Q: The target is a putative 3-methyladenine DNA glycosylase from Spiroplasma.

Target sequence: MQNAVVVARELLGKYLVRIINGKKIVCKIIETEAYDGPDDDANHGFNNNRSSRNKTLFWKGGFAHVFLIYGMYYCFNIVTDKTDYPSAVLLRAGEIIIDETVPGFVSTPRLANGPGKLSRYLKITKADDGHALLESSVLYLVEDIVLPTIDITTTSRVNIEYATNFKLKPYRFYITDHKAVSKK

Starting minibinder: SPRAEFERLRRRLARYKEYADRFEGMLSFLGIEPEEVSDADLRRLSEVLREELREARAAARRARRR

Predicted starting complex, target first:
Amino acid sequence: MQNAVVVARELLGKYLVRIINGKKIVCKIIETEAYDGPDDDANHGFNNNRSSRNKTLFWKGGFAHVFLIYGMYYCFNIVTDKTDYPSAVLLRAGEIIIDETVPGFVSTPRLANGPGKLSRYLKITKADDGHALLESSVLYLVEDIVLPTIDITTTSRVNIEYATNFKLKPYRFYITDHKAVSKK
Amino acid sequence: SPRAEFERLRRRLARYKEYADRFEGMLSFLGIEPEEVSDADLRRLSEVLREELREARAAARRARRR
Repeated sequence: MQNAVVVARELLGKYLVRIINGKKIVCKIIETEAYDGPDDDANHGFNNNRSSRNKTLFWKGGFAHVFLIYGMYYCFNIVTDKTDYPSAVLLRAGEIIIDETVPGFVSTPRLANGPGKLSRYLKITKADDGHALLESSVLYLVEDIVLPTIDITTTSRVNIEYATNFKLKPYRFYITDHKAVSKK
Repeated sequence: SPRAEFERLRRRLARYKEYADRFEGMLSFLGIEPEEVSDADLRRLSEVLREELREARAAARRARRR
């Protein structure tokens, strides 16, 4: 799997699919953040620090890394790069395109316009940590699609004011002017 | 009410800049607009605020001891 910064840009416009009781929820990826390696002081893997909550961050690319904040909000990440290199892409926002669990579904941009909202909408929990996203039939990335040309806005990550060396790194990416973006 | 309690605790935490900045930053990171969250979520956020306040007050007391 490629570097987190490359993957974060390449995931924009692609789809994450959740299957619940045979019904499909399709989420278009709108906003991502890269967390790249042990030198990134905004990264949970900073200094190669390992804990029970970040084990999957050190896996090879293609797996889900899920963690819980405040005991109430899950954040969904896609692990990138090689084994033992702590890097991932956080999905910050998505546009729900299809929801077969809701009769007469009408999409709005606020359904998944934040990392906690996105995870709740897709019913992601700690049980999904370590899930193989390229091989699963119930939570998977769709990569074999032709994407239209999209404008990408590149900026700094949200809420890393405690970071010093990596605070201003342009590691947040989103589809320009998309209404589902979590923070403009 | 859950909202009134949350807002009261939030205002009290604001007196402790480091702790307030961390809490408000995490809400921003998570994309949480407190006006739109459920009562259940407000109660849980209030529990977080109570714990942050306890830590902030303990730290302030230690600093004054000298």

A: Every structure and outcome here comes from computational prediction, and none is measured.

Q: Val48, in the binder's third helix, rests against target Tyr70. What does p.Val48Ala do?

A: Predicted affinity falls. Ala48 still reaches Tyr70 and binder Phe29 gains target Cys75, but binder Phe23 loses Tyr70, while binder Met26 and Leu30 lose target Ile69. Valine's extra bulk probably helps seat the neighbouring helix.

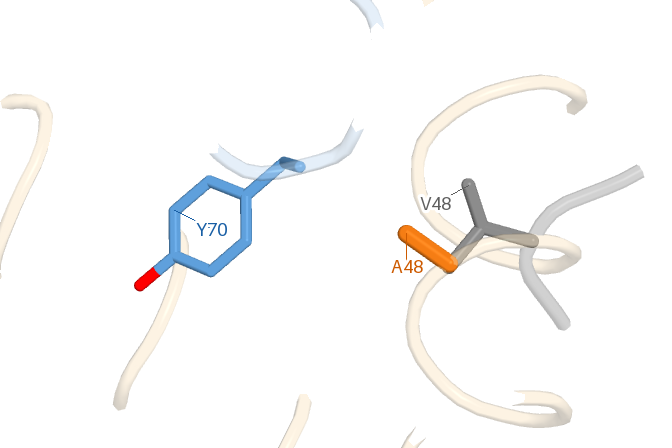
p.Val48Ala beside target Tyr70, with the old side chain gray, the new one orange and target residues blue. Each close-up shows one of several predicted models, with close polar atoms joined by dashes; some don't hold up in repeat predictions, and the text doesn't count them.

Q: Phe23, in the binder's second helix, also lies against target Tyr70. How does p.Phe23Val fare?

A: Here too, predicted affinity falls. Val23 makes no lasting contact with the target, probably because it is too short to span the gap that the aromatic ring fills.

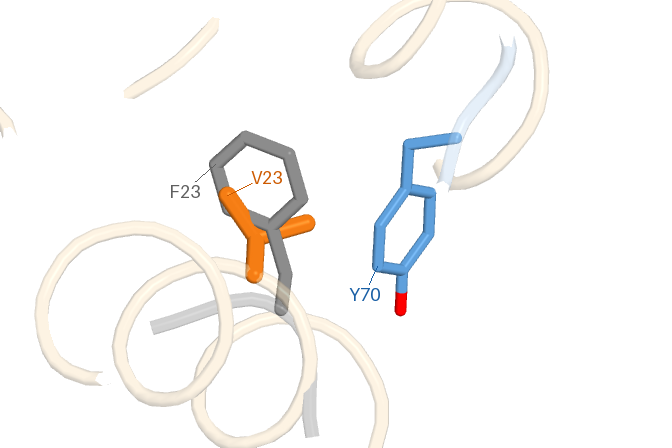
p.Phe23Val with target Tyr70.

Q: Further along that helix, Phe29 contacts target Ile69, Leu90 and Asn159, and a backbone hydrogen bond links it to target Arg92. What about p.Phe29Asn?

A: Predicted affinity falls sharply, and the binder has no reliable placement. A small polar amide is probably a poor substitute for a ring among hydrophobic side chains.

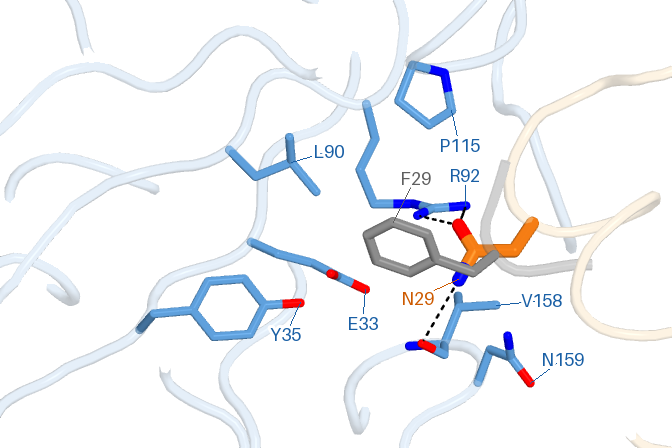
p.Phe29Asn with target residues including Leu90, Arg92 and Asn159.

Q: Met26, in the binder's second helix, touches target Ile69 and Tyr70. What follows from p.Met26Gln?

A: Predicted affinity rises, and this mutant becomes the running best. Gln26 keeps Tyr70 but not Ile69, so the contacts don't explain the gain. A similarly long side chain with a polar tip may suit a partly exposed spot.

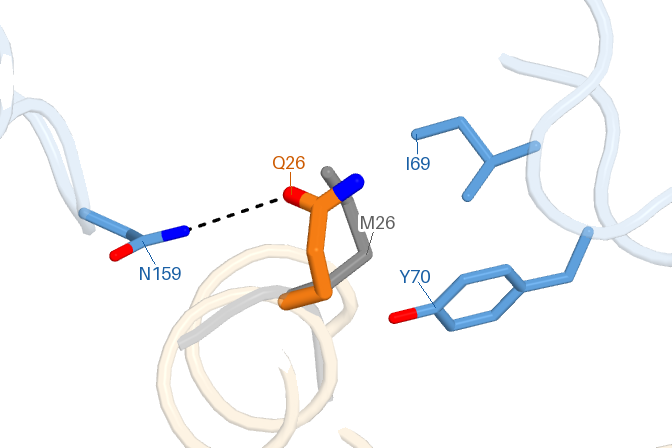
p.Met26Gln with target Ile69, Tyr70 and Asn159.

Q: Back at binder Phe29, whose ring meets target Ile69, Leu90 and Asn159, what does p.Phe29Leu give?

A: A steep fall in predicted affinity, with the docking left uncertain. Leucine is hydrophobic yet fares badly, like asparagine, which suggests that the site needs the size or flat shape of the ring.

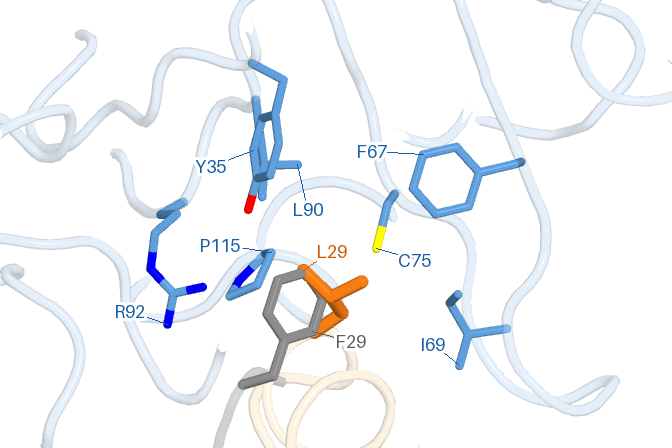
p.Phe29Leu with target residues including Ile69, Leu90 and Arg92.

Q: Take p.Phe23Glu/p.Ser28Asp/p.Phe29Asp. In the binder's second helix, Phe23 touches target Tyr70, Ser28 hydrogen-bonds to target Lys183, and Phe29 sits by target Ile69 and Leu90. What happens?

A: Predicted affinity falls a long way, and no dependable arrangement emerges. Putting carboxylates where rings meet hydrophobic surface is probably costly, though the replacements can't be judged separately.

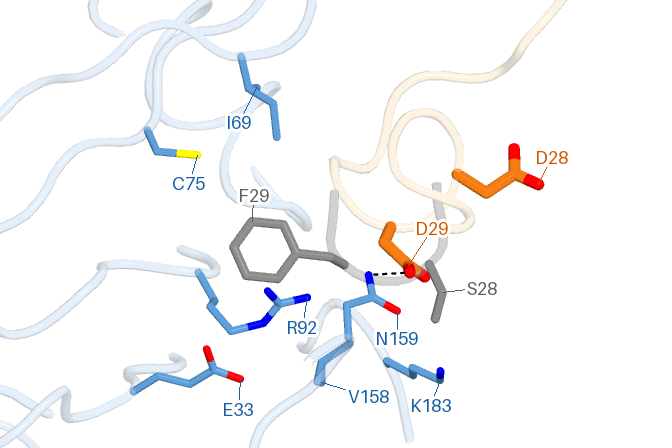
p.Ser28Asp/p.Phe29Asp with target residues including Ile69, Arg92 and Lys183.

Q: In the running best, third-helix Asp41 touches target Met72, hydrogen-bonds to target Tyr73 and forms a salt bridge with target Arg120. And p.Asp41Ser?

A: The fall in predicted affinity is large. Ser41 only grazes Met72 and Tyr73. Elsewhere, binder Leu30 gains target Tyr70 and binder Phe29 loses target Asn159. The likely cause is that short, neutral serine keeps neither the salt bridge nor the hydrogen bond.

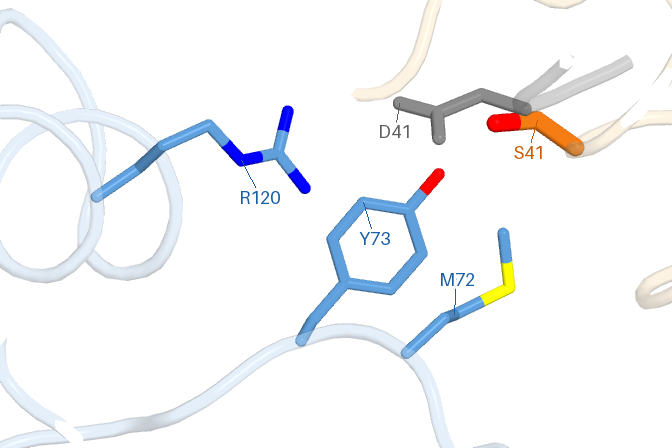
p.Asp41Ser with target Met72, Tyr73 and Arg120.

Q: Consider p.Phe23Met/p.Phe29Leu/p.Glu36Asp. Binder Phe23 meets target Tyr70, Phe29 meets target Ile69 and Leu90, and Glu36, in a binder loop, pairs with target Arg110. How does it compare?

A: Predicted affinity falls heavily, and the binder's position is unresolved. Since p.Phe29Leu does that alone, this mutant says little about the other replacements.

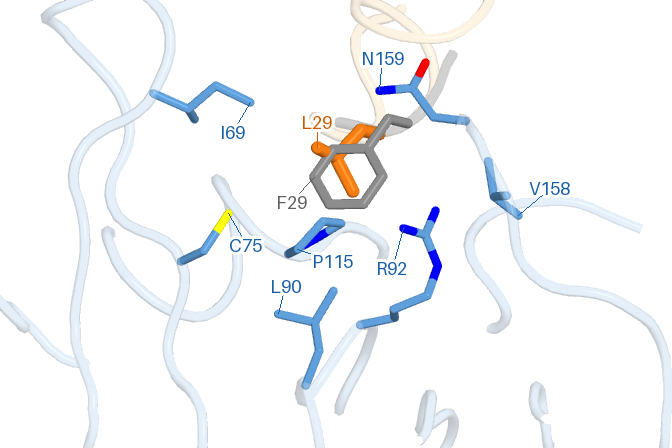
p.Phe29Leu with target residues including Ile69, Leu90 and Asn159.

Q: What of p.Phe29Leu/p.Leu30Val/p.Val48Leu? Binder Phe29 and Leu30 share target Ile69, Leu30 also reaches target Tyr73, and binder Val48 touches target Tyr70.

A: With no trustworthy complex to show, predicted affinity falls far. Redistributing aliphatic bulk this way apparently doesn't make up for the missing ring at position 29.

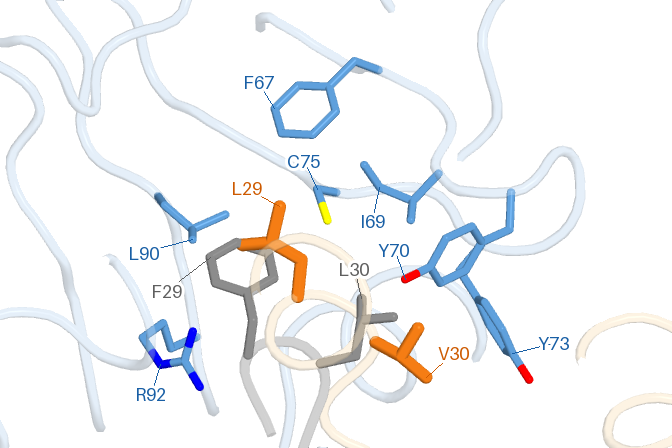
p.Phe29Leu/p.Leu30Val with target residues including Ile69, Tyr73 and Leu90.

Q: Val37, in the loop before the binder's third helix, just brushes target Tyr73. What does p.Val37Lys do?

A: Predicted affinity falls steeply, and the binding geometry becomes uncertain. So faint a contact doesn't explain that. A long, positively charged side chain might disturb the loop or be repelled by the target's arginines.

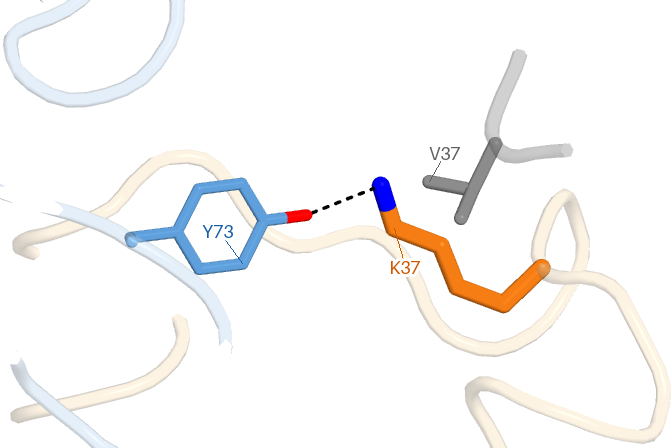
p.Val37Lys with target Tyr73.

Q: Next door, binder Glu36 forms a salt bridge with target Arg110. What is the effect of p.Glu36Ala?

A: Predicted affinity is essentially unchanged, so the running best stays. Ala36 has no persistent target contact. The bridge seems to contribute little, as is common for charge pairs exposed to water.

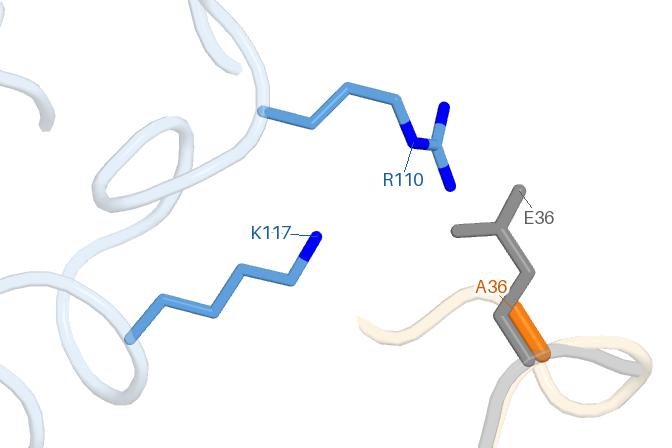
p.Glu36Ala with target Arg110 and Lys117.

Q: Binder loop residue Glu33 pairs with target Arg110 in the starting design but has no stable partner in the running best. What about p.Glu33Ile?

A: Predicted affinity holds about level, and the replacement isn't kept. Ile33 finds no partner either, and binder Phe29 loses target Asn159. A side chain that stays clear of the target probably has little to offer, charged or hydrophobic.

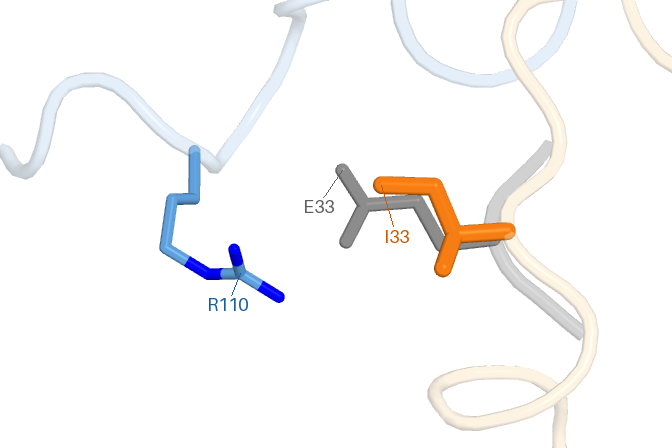
p.Glu33Ile with target Arg110.

Q: In p.Gln26Thr/p.Phe29Asp/p.Val48Met, the binder's original Gln26 and Val48 touch target Tyr70, and its Phe29 lies against target Ile69 and Leu90. Where does that lead?

A: To a large fall in predicted affinity and no credible docking. A charge in place of the Phe29 ring is the likeliest cause, but nothing here isolates it.

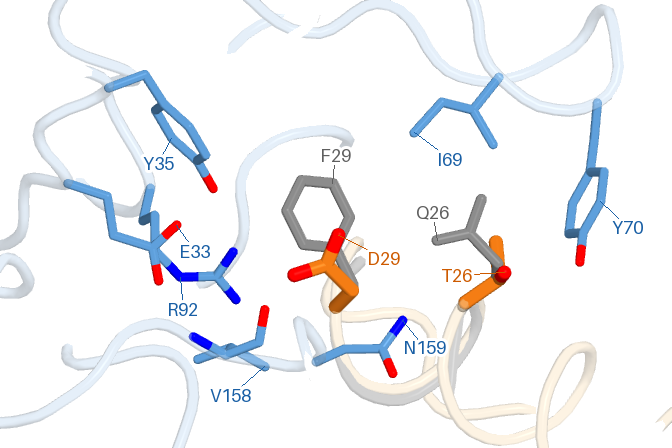
p.Gln26Thr/p.Phe29Asp, laid onto the earlier design's pose, with target residues including Ile69, Tyr70 and Arg92.

Q: And p.Gln26Phe/p.Phe29Leu/p.Arg44Lys? Binder Gln26 meets target Tyr70, and Phe29 meets target Ile69 and Leu90. Third-helix Arg44 touches target Met72 and hydrogen-bonds to the backbone of target Gly71.

A: Predicted affinity falls markedly, and the binder can't be placed with confidence. The result matches p.Phe29Leu alone, so a ring one turn away doesn't appear to stand in for Phe29 in this combination.

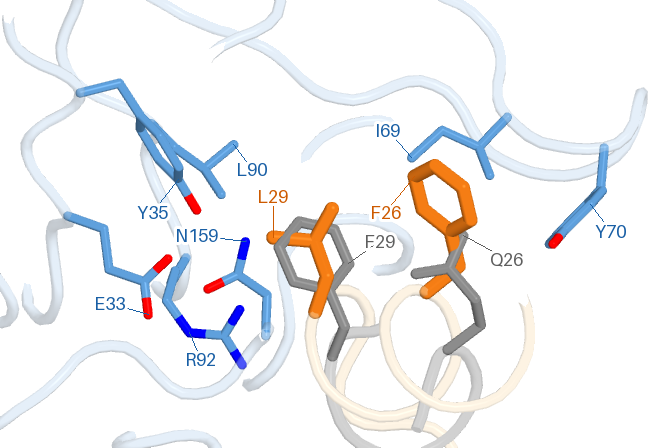
p.Gln26Phe/p.Phe29Leu with target residues including Ile69, Tyr70 and Leu90.

Q: Now take p.Gly31Ala/p.Arg44Gln/p.Ser46Gly. Binder loop residue Gly31 skims target Arg92, Arg44 engages target Met72 and the Gly71 backbone, and third-helix Ser46 has no regular target contact. What results?

A: Predicted affinity rises, and all three replacements enter the running best. Ala31 rests against target Ser182. Gln44 keeps Met72 and hydrogen-bonds to the backbone of target Tyr70 instead, while Gly46 stays out of contact. The added methyl, the shifted bond or less positive charge near target Arg120 could each help, but none can be credited alone.

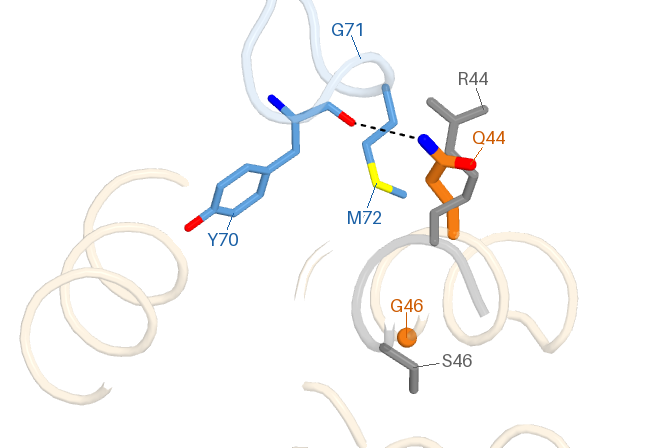
p.Arg44Gln/p.Ser46Gly with target Tyr70, Gly71 and Met72.

Q: Leu45, in the binder's third helix, lies against target Met72. How does p.Leu45Pro fare?

A: Predicted affinity falls drastically, leaving the complex ill-defined. Proline lacks the backbone NH that a helix relies on, so it probably distorts this stretch as well as removing leucine's hydrophobic contact.

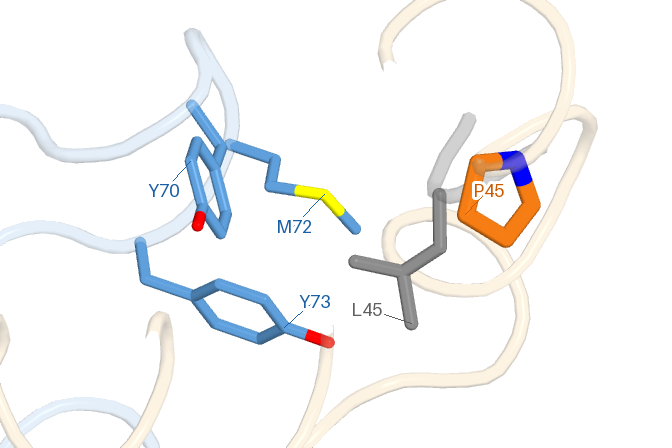
p.Leu45Pro, laid onto the earlier design's pose, with target Tyr70, Met72 and Tyr73.

Q: Binder Val37 still makes only glancing contact with target Tyr73. What does p.Val37Thr do?

A: Predicted affinity rises, making this the running best. Thr37 touches Tyr73 just as lightly and binder Phe29 loses target Asn159, so the contacts offer no explanation. Unlike lysine, threonine keeps valine's compact, branched shape and adds no charge, and its hydroxyl may suit a loop near water.

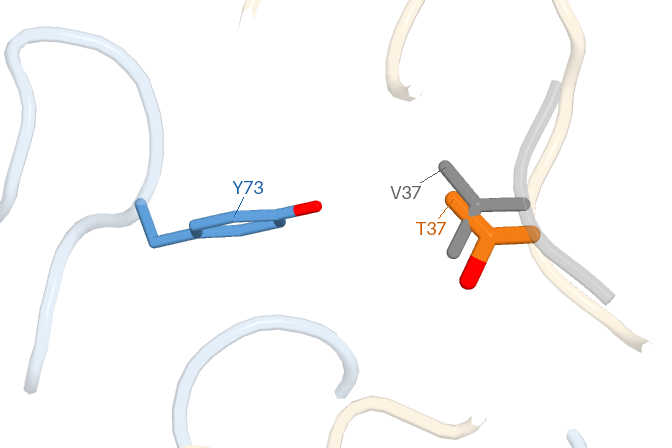
p.Val37Thr with target Tyr73.

Q: Binder Asp41 retains its contact with target Met72, its hydrogen bond to target Tyr73 and its salt bridge with target Arg120. What about p.Asp41Thr?

A: Predicted affinity falls, so Asp41 stays. Thr41 sits only loosely against those residues. Together with the serine result, this suggests that a hydroxyl can't do the carboxylate's job.

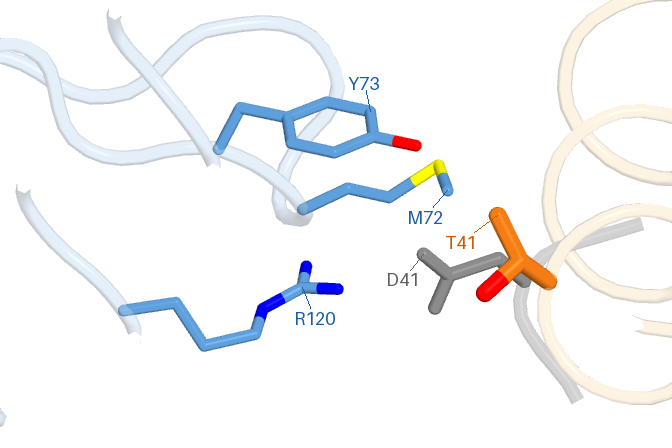
p.Asp41Thr with target Met72, Tyr73 and Arg120.

Q: Which design is best overall?

A: The one carrying p.Met26Gln/p.Gly31Ala/p.Val37Thr/p.Arg44Gln/p.Ser46Gly. Its predicted affinity is far above that of the start, and its interface is modelled with confidence.

Final sequence: SPRAEFERLRRRLARYKEYADRFEGQLSFLAIEPEETSDADLRQLGEVLREELREARAAARRARRR

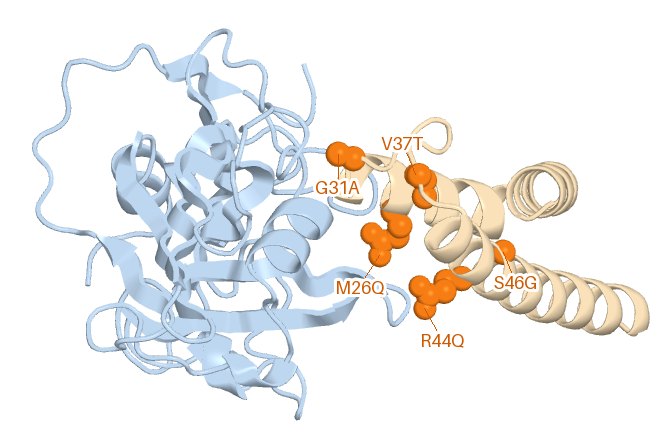
The whole final complex, with the target pale blue, the binder pale orange and side chains that differ from the start as orange spheres.

Q: What does this target want from a binder?

A: The predictions favor an aromatic ring at binder position 29, against target Ile69 and Leu90, with a backbone hydrogen bond to target Arg92. Every mutant lacking that phenylalanine loses its reliable placement. They also favor Asp41, whose carboxylate engages target Tyr73 and Arg120. The charges on binder Glu33 and Glu36 look individually dispensable.

Target Tyr70 appears to want nonpolar bulk from binder Phe23 and Val48. Binder Gln26 is preferred to methionine beside it, and in the final model also reaches target Ile69. Binder Leu30 and Ile32 cover target Tyr73, and binder Leu45 and Gln44 cover target Met72. Compact, neutral threonine is favored at binder position 37, while Ala31, Gln44 and Gly46 are supported only as a set.

The predictions argue against giving up the ring at binder position 29, shrinking 23 or 48, trading the carboxylate at 41 for a hydroxyl, or putting lysine at 37 or proline at 45.